# Mutations in a nanobody designed against a Sphaerotilaceae peroxiredoxin

Target, a peroxiredoxin from Sphaerotilaceae: MKTGPRISLGRRRAAAWTCALPWVLGVRRVQAAPTVIGQSVPWPTIRLLDGRTVVAEQLRGRALVVTFFATDCGYCQRHNQRLDRLARTSGALPLTVLGAALDRDVVPVEAYLARQGYTFPVTMDAAPLRAVLTARRSYPLTCVIDRQGVLREVIPGEMAEDDVMGLAKWATT

Starting nanobody, numbered sequentially along the chain: DVQLVESGGGLVQPGGSLRLSCAASESTVKNYVYAWYRQGPGEQRELVAVILVSGKLLYADSVKGRFTISRDNAKNMVYLLMSNLRPEDTAVYYCNRNTNGPWGQGTQVTVSS

Predicted starting complex, target first:
Amino acid sequence: MKTGPRISLGRRRAAAWTCALPWVLGVRRVQAAPTVIGQSVPWPTIRLLDGRTVVAEQLRGRALVVTFFATDCGYCQRHNQRLDRLARTSGALPLTVLGAALDRDVVPVEAYLARQGYTFPVTMDAAPLRAVLTARRSYPLTCVIDRQGVLREVIPGEMAEDDVMGLAKWATT
Amino acid sequence: DVQLVESGGGLVQPGGSLRLSCAASESTVKNYVYAWYRQGPGEQRELVAVILVSGKLLYADSVKGRFTISRDNAKNMVYLLMSNLRPEDTAVYYCNRNTNGPWGQGTQVTVSS
């Protein structure tokens, strides 16, 4: 929560009055509400730690498994090992595993990833991803988006090996 | 990546059967997900059948009940048994374990009367 109510100053920005009056509500950024399961995800542009940028077009036709994690979370470490096995063994399928680190500082995340050796890409852009995927703040958290860009699962907590490996099914539909 | 060689294609009448084979060059078959894809004339490559590391089998709706994927870990082979073939199954069939790696030559299946 927390909140910054507002509203930040819309008034001053509406100075060019041609649109100001019909404005007031400018639709801008009310992307705070996450996608409901069964609806298309409005995928944000994100930057990976390896320098690549991912845009929605690049994800077309692929199932996405997003894991939200923190580097000081032991449950996340075990869960991410299983997701790494999913990523390493599922190259025959249009499946992408993506890590979204919840830590605020990139340096400890880079050190953590060097120790863990995960093969899936990781982003620090967890906030824009959470904004479109889930209201949940717990971790580890797994979100699954199917090949059509539709949100199919939001799974809190550490998943067992068989359940993680079973996520491959979403790359087949 | 691993070189995969497809074989077993041919010309068959509607309702017929074929078994496609996929030879892997090393003992990796049980450690990876393998999939059969197919590409018809002028079409994009599409997923047909999958065998997961666990051995679970998954199929495209268009082939469910007619096609069976299997593997033989001792021989490093993956198979696709195709039954009750239809003209729309005509395509080049590919075995793959990494869509970002090299694809094999594939094996042509032609179903026509």

All structures and outcomes here are computed by a structure prediction model, and real binding may differ.

## Y32W/L58Q

The first trial introduces Y32W/L58Q into the nanobody, and predicted binding is much weaker. In the starting design, Y32 in CDR1 rests against target T89, while L58 in CDR2 lies against K169 and T172 on a target helix. The variant cannot be placed on the target with confidence. The larger ring may crowd T89, or the polar glutamine may make a poorer contact than leucine, but the trial does not separate these possibilities. The starting design remains the parent, the best design so far and the basis of the next trial.

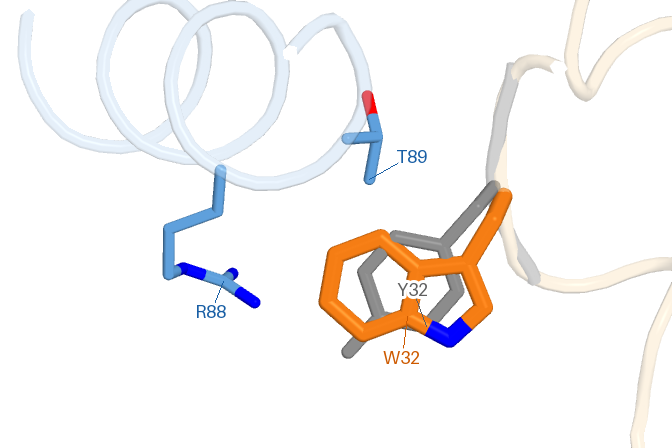
Y32W overlaid on the parent's pose near target R88 and T89, with the old side chain in gray, the new one in orange and target residues in blue. Throughout, dashed lines are the polar contacts of just the one model drawn; the text goes by what most predictions agree on, which may be fewer bonds.

## L58F

With L58F, predicted affinity rises. Phenylalanine meets the same target residues as leucine, K169 and T172. Both offer nonpolar surface, in the lysine's hydrocarbon chain and the threonine's methyl group, and a broad aromatic ring plausibly covers it more fully. L58F is carried forward.

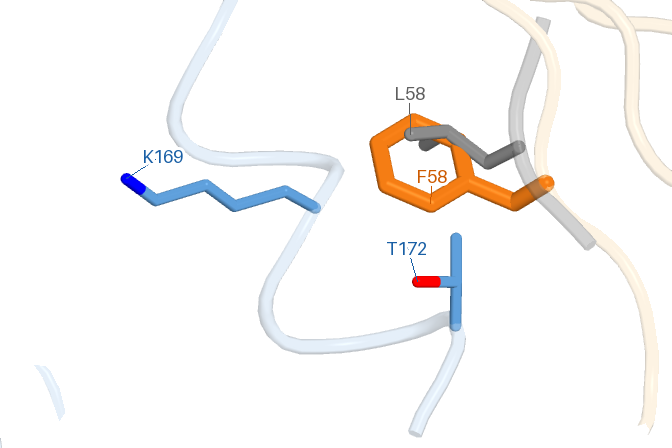
L58F beside target K169 and T172.

## L52M/T99I

The modelled interaction gets far weaker with L52M/T99I. In the parent, L52 in CDR2 touches target A168. T99 in CDR3 sits against target A92 and hydrogen-bonds to the backbone of G91 through both its own backbone and its side chain. Isoleucine lacks the hydroxyl for that side-chain bond, and methionine is more flexible than leucine. Either could matter, but no reliable pose emerges to show which, and both mutations are dropped.

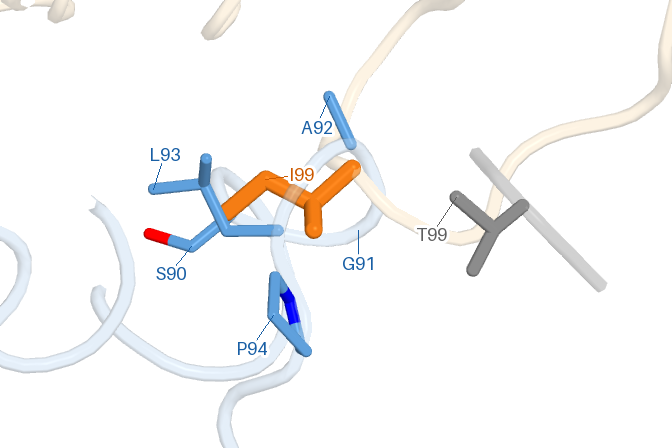
T99I overlaid on the parent's pose along target residues S90 to P94.

## Y32E/V33Y

Y32E/V33Y is far inferior by the score. The parent's V33, in CDR1, forms a main-chain hydrogen bond with target T89 and nestles against T89, S90 and L93, where a helix gives way to a loop. Tyrosine may be too bulky for this spot, and glutamate at 32 replaces the ring on T89 with a charge. The model finds no dependable pose for the pair, and the parent is kept.

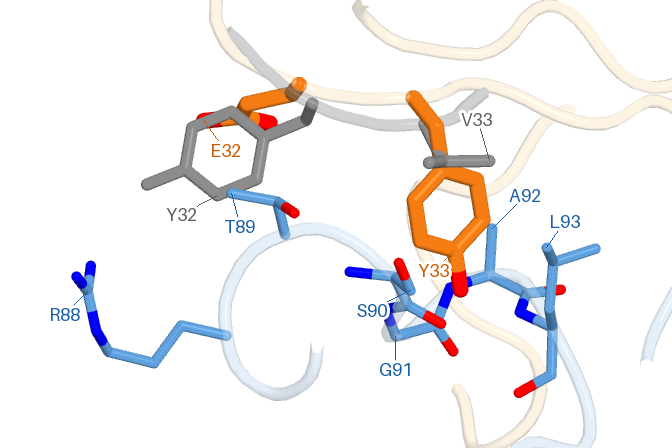
Y32E and V33Y overlaid on the parent's pose near target residues R88 to L93.

## S54N

Predicted binding is stronger with S54N. Serine at this CDR2 position makes no lasting contact with the target, whereas asparagine lies against target D162 and hydrogen-bonds to its backbone. The longer polar side chain appears to bridge a gap that serine cannot.

Other contacts adjust as well. Binder L52 gains contact with target K169 and binder N98 with target G91, while V33 stops leaning on T89 but keeps its hydrogen bond there. S54N joins L58F in the parent.

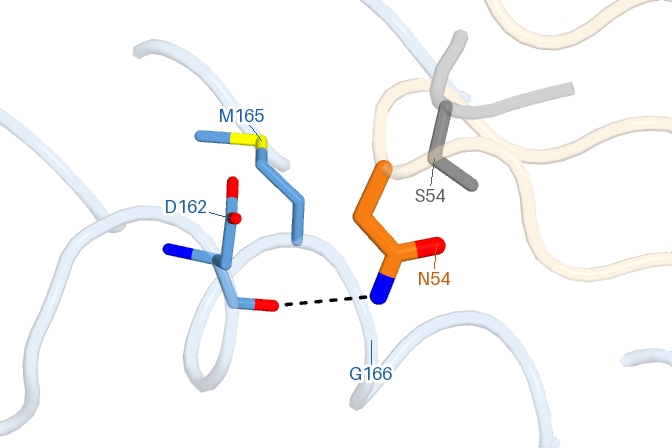
S54N near target D162, M165 and G166.

## N31D/T99R

N31D/T99R leaves predicted affinity about the same. Position 31 in CDR1 only grazes target T89, whether it is asparagine or aspartate. Arginine at 99 keeps the main-chain bond to target G91 and extends its contact beyond A92 to L93 and P94. However, it gives up the threonine's side-chain hydrogen bond and brings a positive charge near target R62, and binder N98 loses contact with G91. These gains and costs may cancel, though the share of N31D is unknown. Neither mutation is adopted here.

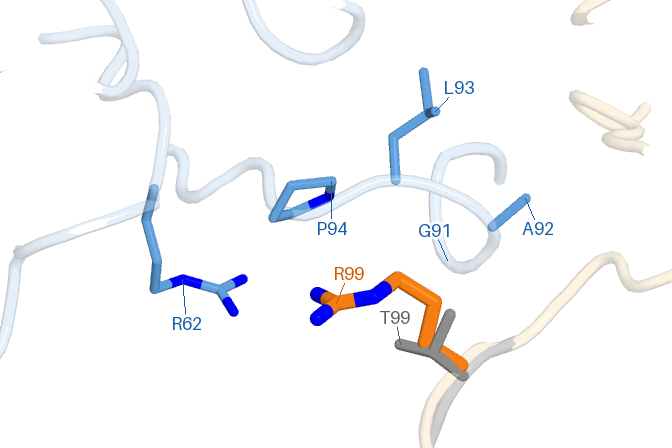
T99R with target R62 and residues G91 to P94.

## N31L/V33I

Predicted affinity falls sharply with N31L/V33I. Leucine at 31 still only brushes target T89. Isoleucine at 33 retains the valine's contacts and also presses on T89. The losses appear in CDR2, where N54 gives up its hydrogen bond and packing with target D162, and L52 parts from target K169. Extra bulk in CDR1 may tilt CDR2 away from the helix, although this pair does not isolate the cause. The parent stands.

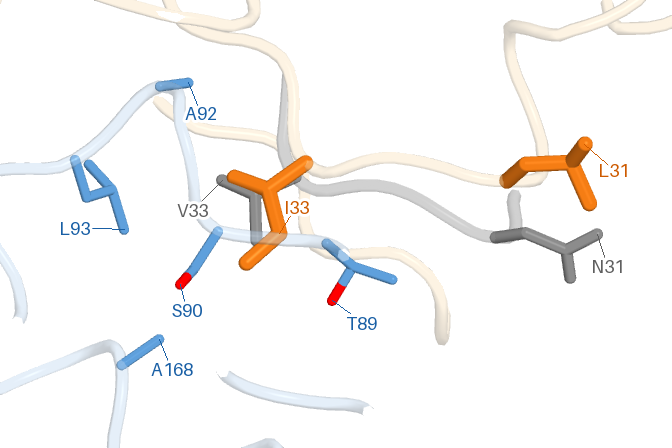
V33I and N31L with target T89, S90, A92, L93 and A168.

## V29F

V29F makes the modelled interaction much weaker and is discarded. Neither valine nor phenylalanine at this CDR1 position contacts the target steadily. The only loss is between binder N98 and target G91, a contact that N31D/T99R also loses with no net penalty. The contacts therefore do not explain the result, though the large ring might disturb the shape of CDR1.

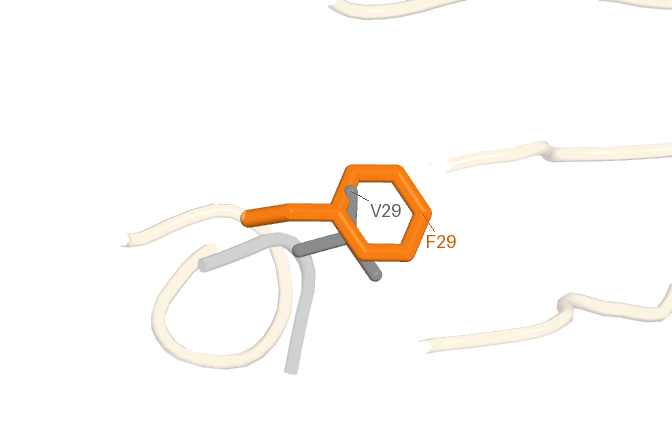
V29F, with no target residue close enough to be drawn.

## V33I/Y34W

With V33I/Y34W, predicted binding is far weaker. I33 again adds contact with target T89. Y34 in CDR1 has no steady partner on the target, and tryptophan there only skims target A92. The nanobody shifts on the target, once more breaking the contacts of N54 with target D162 and of L52 with target K169. The recurrence points toward V33I, but Y34W may contribute. The parent is unchanged.

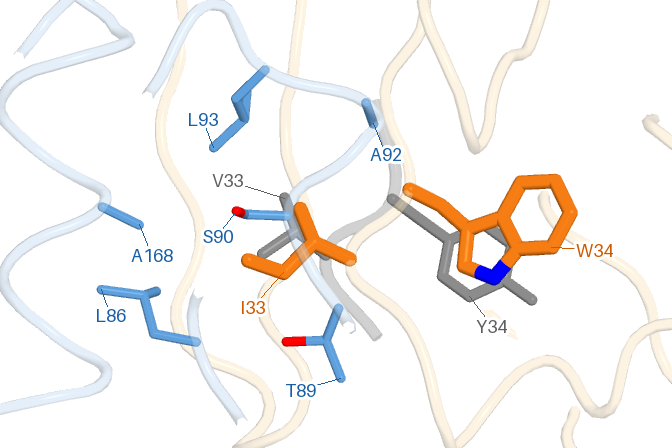
V33I and Y34W with target L86, T89, S90, A92, L93 and A168.

## V33M

Predicted affinity decreases steeply with V33M. Valine holds its backbone against target T89 and fits its short side chain against S90 and L93, whereas the methionine variant has no trustworthy pose. Methionine is also hydrophobic, so its length and flexibility are the likelier problem. V33 is retained.

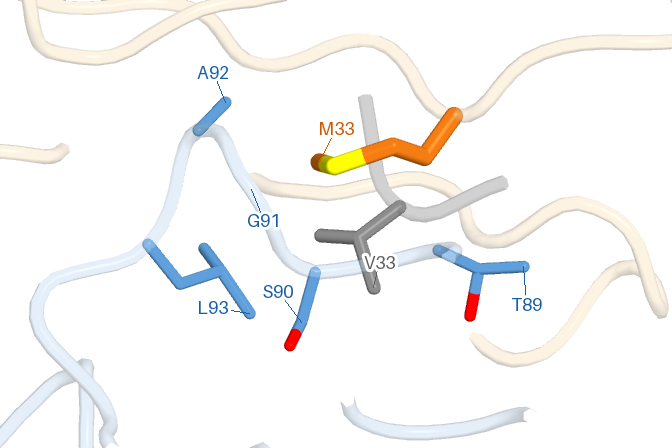
V33M near target residues T89 to L93.

## V33I

On its own, V33I is far inferior by the score. This time the model cannot settle on a pose, so the valine's contacts with target T89, S90 and L93 have no clear counterpart. Isoleucine is only one carbon larger, which suggests that the site has very little spare room. This mutation alone could account for the poor results of the earlier pairs containing it, and the parent keeps valine.

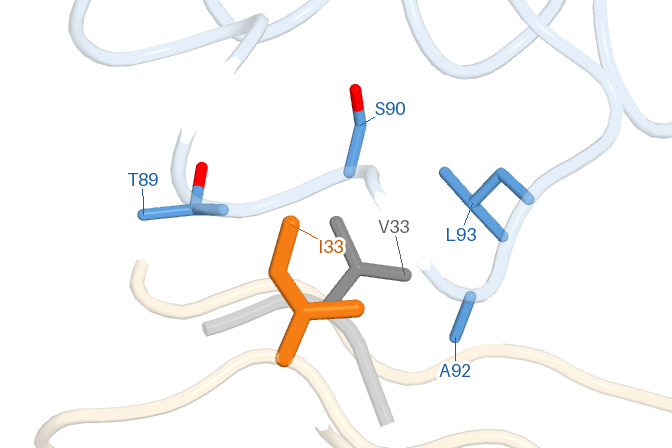
V33I beside target T89, S90, A92 and L93.

## V33I/T99R

The modelled interaction is again much weaker with V33I/T99R. R99 lies along target A92, L93 and P94, keeps the main-chain bond to G91 and approaches R62. I33 presses on target T89, which binder V53 now touches too. As in the other pairs containing V33I, N54 separates from target D162 and L52 from target K169. Added contact around T89 and the loop does not appear to make up for these losses on the helix, and the pair is set aside.

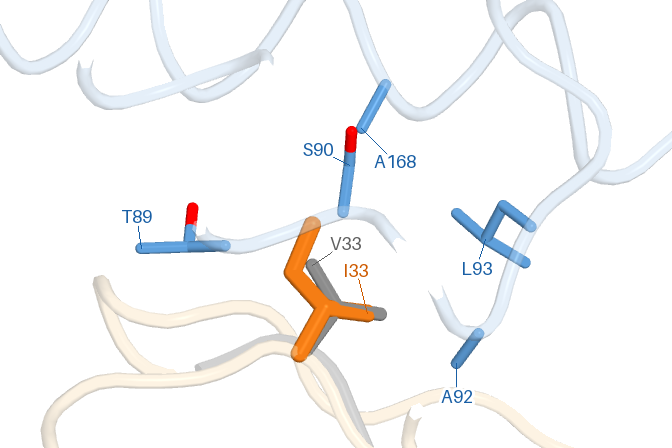
V33I with target T89, S90, A92, L93 and A168.

## T99R/N100D

Predicted affinity increases with T99R/N100D. R99 again trades the threonine's side-chain hydrogen bond for a longer contact across target A92, L93 and P94, while keeping the main-chain bond to G91 and sitting near R62. Binder N98 loses its contact with G91. Position 100 in CDR3 has no steady target contact as either asparagine or aspartate.

The contacts do not reveal why this pair fares better than N31D/T99R. An adjacent negative charge may soften the repulsion between binder R99 and target R62, but neither mutation is tested alone. Both are carried into the parent.

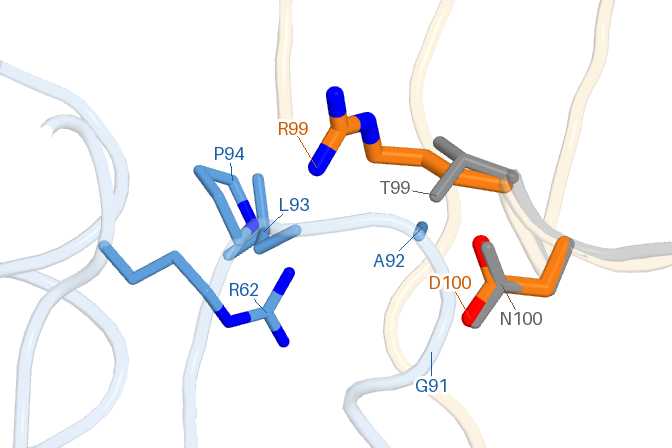
T99R and N100D with target R62 and residues G91 to P94.

## Y32V

Predicted binding is weaker with Y32V. The tyrosine rests firmly on target T89, but valine scarcely reaches it. The shorter side chain probably leaves uncovered a surface that the ring fills, so Y32 stays.

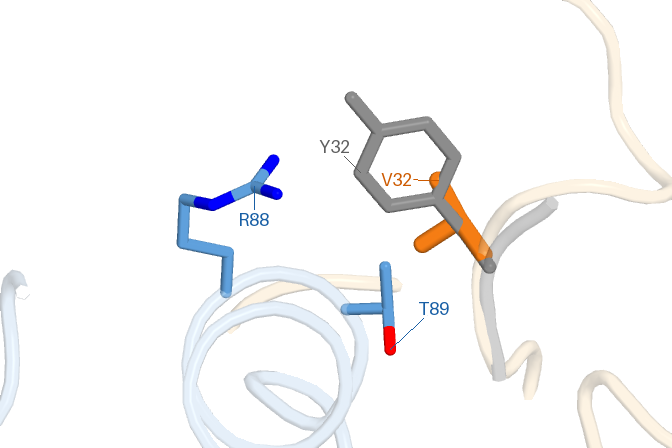
Y32V near target R88 and T89.

## Y32W/R99Y

Y32W/R99Y causes a large fall in predicted affinity. The parent has Y32 against target T89 and R99 stretched along the target loop from G91 to P94, while the variant has no credible pose. Tyrosine at 99 removes the like charge near target R62, but a rigid ring may follow the loop less well. Y32W has now appeared in two poorly scoring pairs, though never alone, so its role is unresolved. Neither mutation is kept.

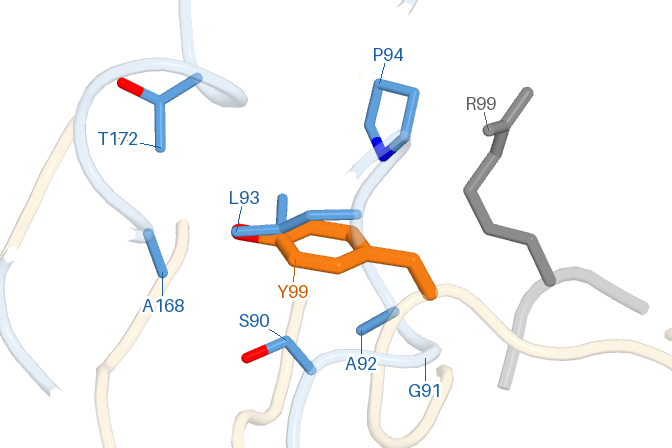
R99Y overlaid on the parent's pose with target residues S90 to P94, A168 and T172.

## R99I

The modelled interaction gets much weaker with R99I, and the parent is retained. The arginine's main-chain bond to target G91 and its contact with A92, L93 and P94 give way to an uncertain pose, even though the repulsion from R62 is removed. Isoleucine offers neither the reach of arginine nor the hydroxyl of threonine, which may explain why both designs carrying it at 99 fare poorly.

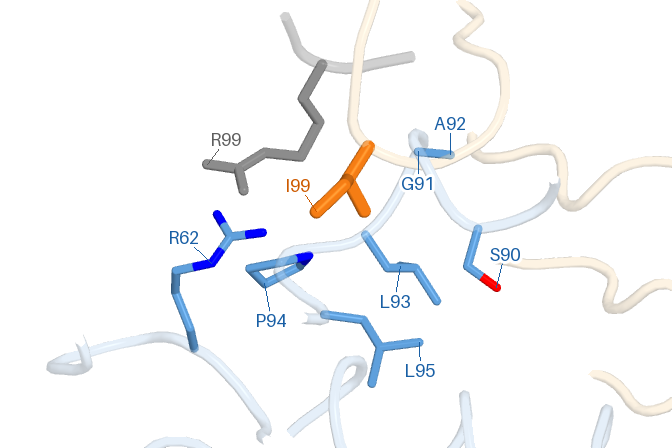
R99I overlaid on the parent's pose with target R62 and residues S90 to L95.

## The design with S54N/L58F/T99R/N100D

The best design overall carries S54N/L58F/T99R/N100D. Its predicted binding is far stronger than that of the starting nanobody, and its interface is modelled with confidence.

Final sequence: DVQLVESGGGLVQPGGSLRLSCAASESTVKNYVYAWYRQGPGEQRELVAVILVNGKLFYADSVKGRFTISRDNAKNMVYLLMSNLRPEDTAVYYCNRNRDGPWGQGTQVTVSS

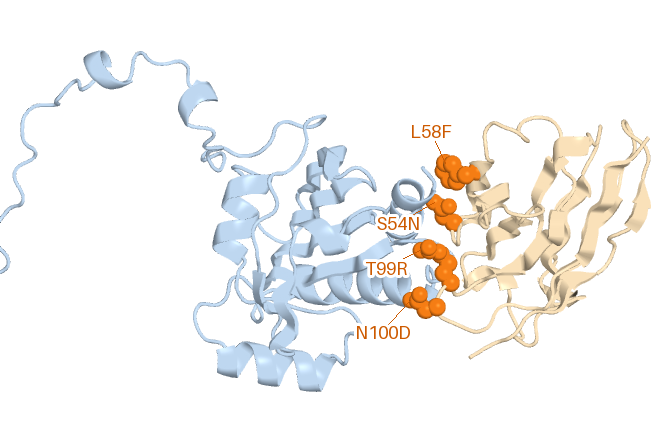
The whole final complex, with the target in pale blue, the binder in pale orange and side chains that differ from the start as orange spheres.

## What the predictions favor against this target

The predictions favor a binder that holds two parts of the target together. The first is T89 and the following loop through P94. Binder V33, R97 and R99 form main-chain hydrogen bonds with target T89, A92 and G91, respectively, and framework Y37 bonds to the backbone of A92. Binder V33, L47 and V50 gather around target L93. Here the preferred side chains are a compact valine at 33, tyrosine at 32 to cover T89, and either threonine or, preferably, arginine paired with D100 at 99.

The second is the helical surface from target D162 to T172. It favors asparagine at binder position 54 to reach the backbone of D162, and phenylalanine at 58 over K169 and T172. Hydrophobic binder residues fill in the rest, with V53 on M165, L52 on G166, A168 and K169, and L47 and V50 on T172. Positions 37, 47, 50, 53 and 97 are never varied, so their best side chains remain unknown.

The predictions argue against enlarging V33, shortening Y32 to valine, placing isoleucine at 99 or putting phenylalanine at 29. Tryptophan at 32 and tyrosine at 99 are suspect but appear only in pairs. Extra contact near target T89 is disfavored when it comes at the expense of CDR2's hold on the helix.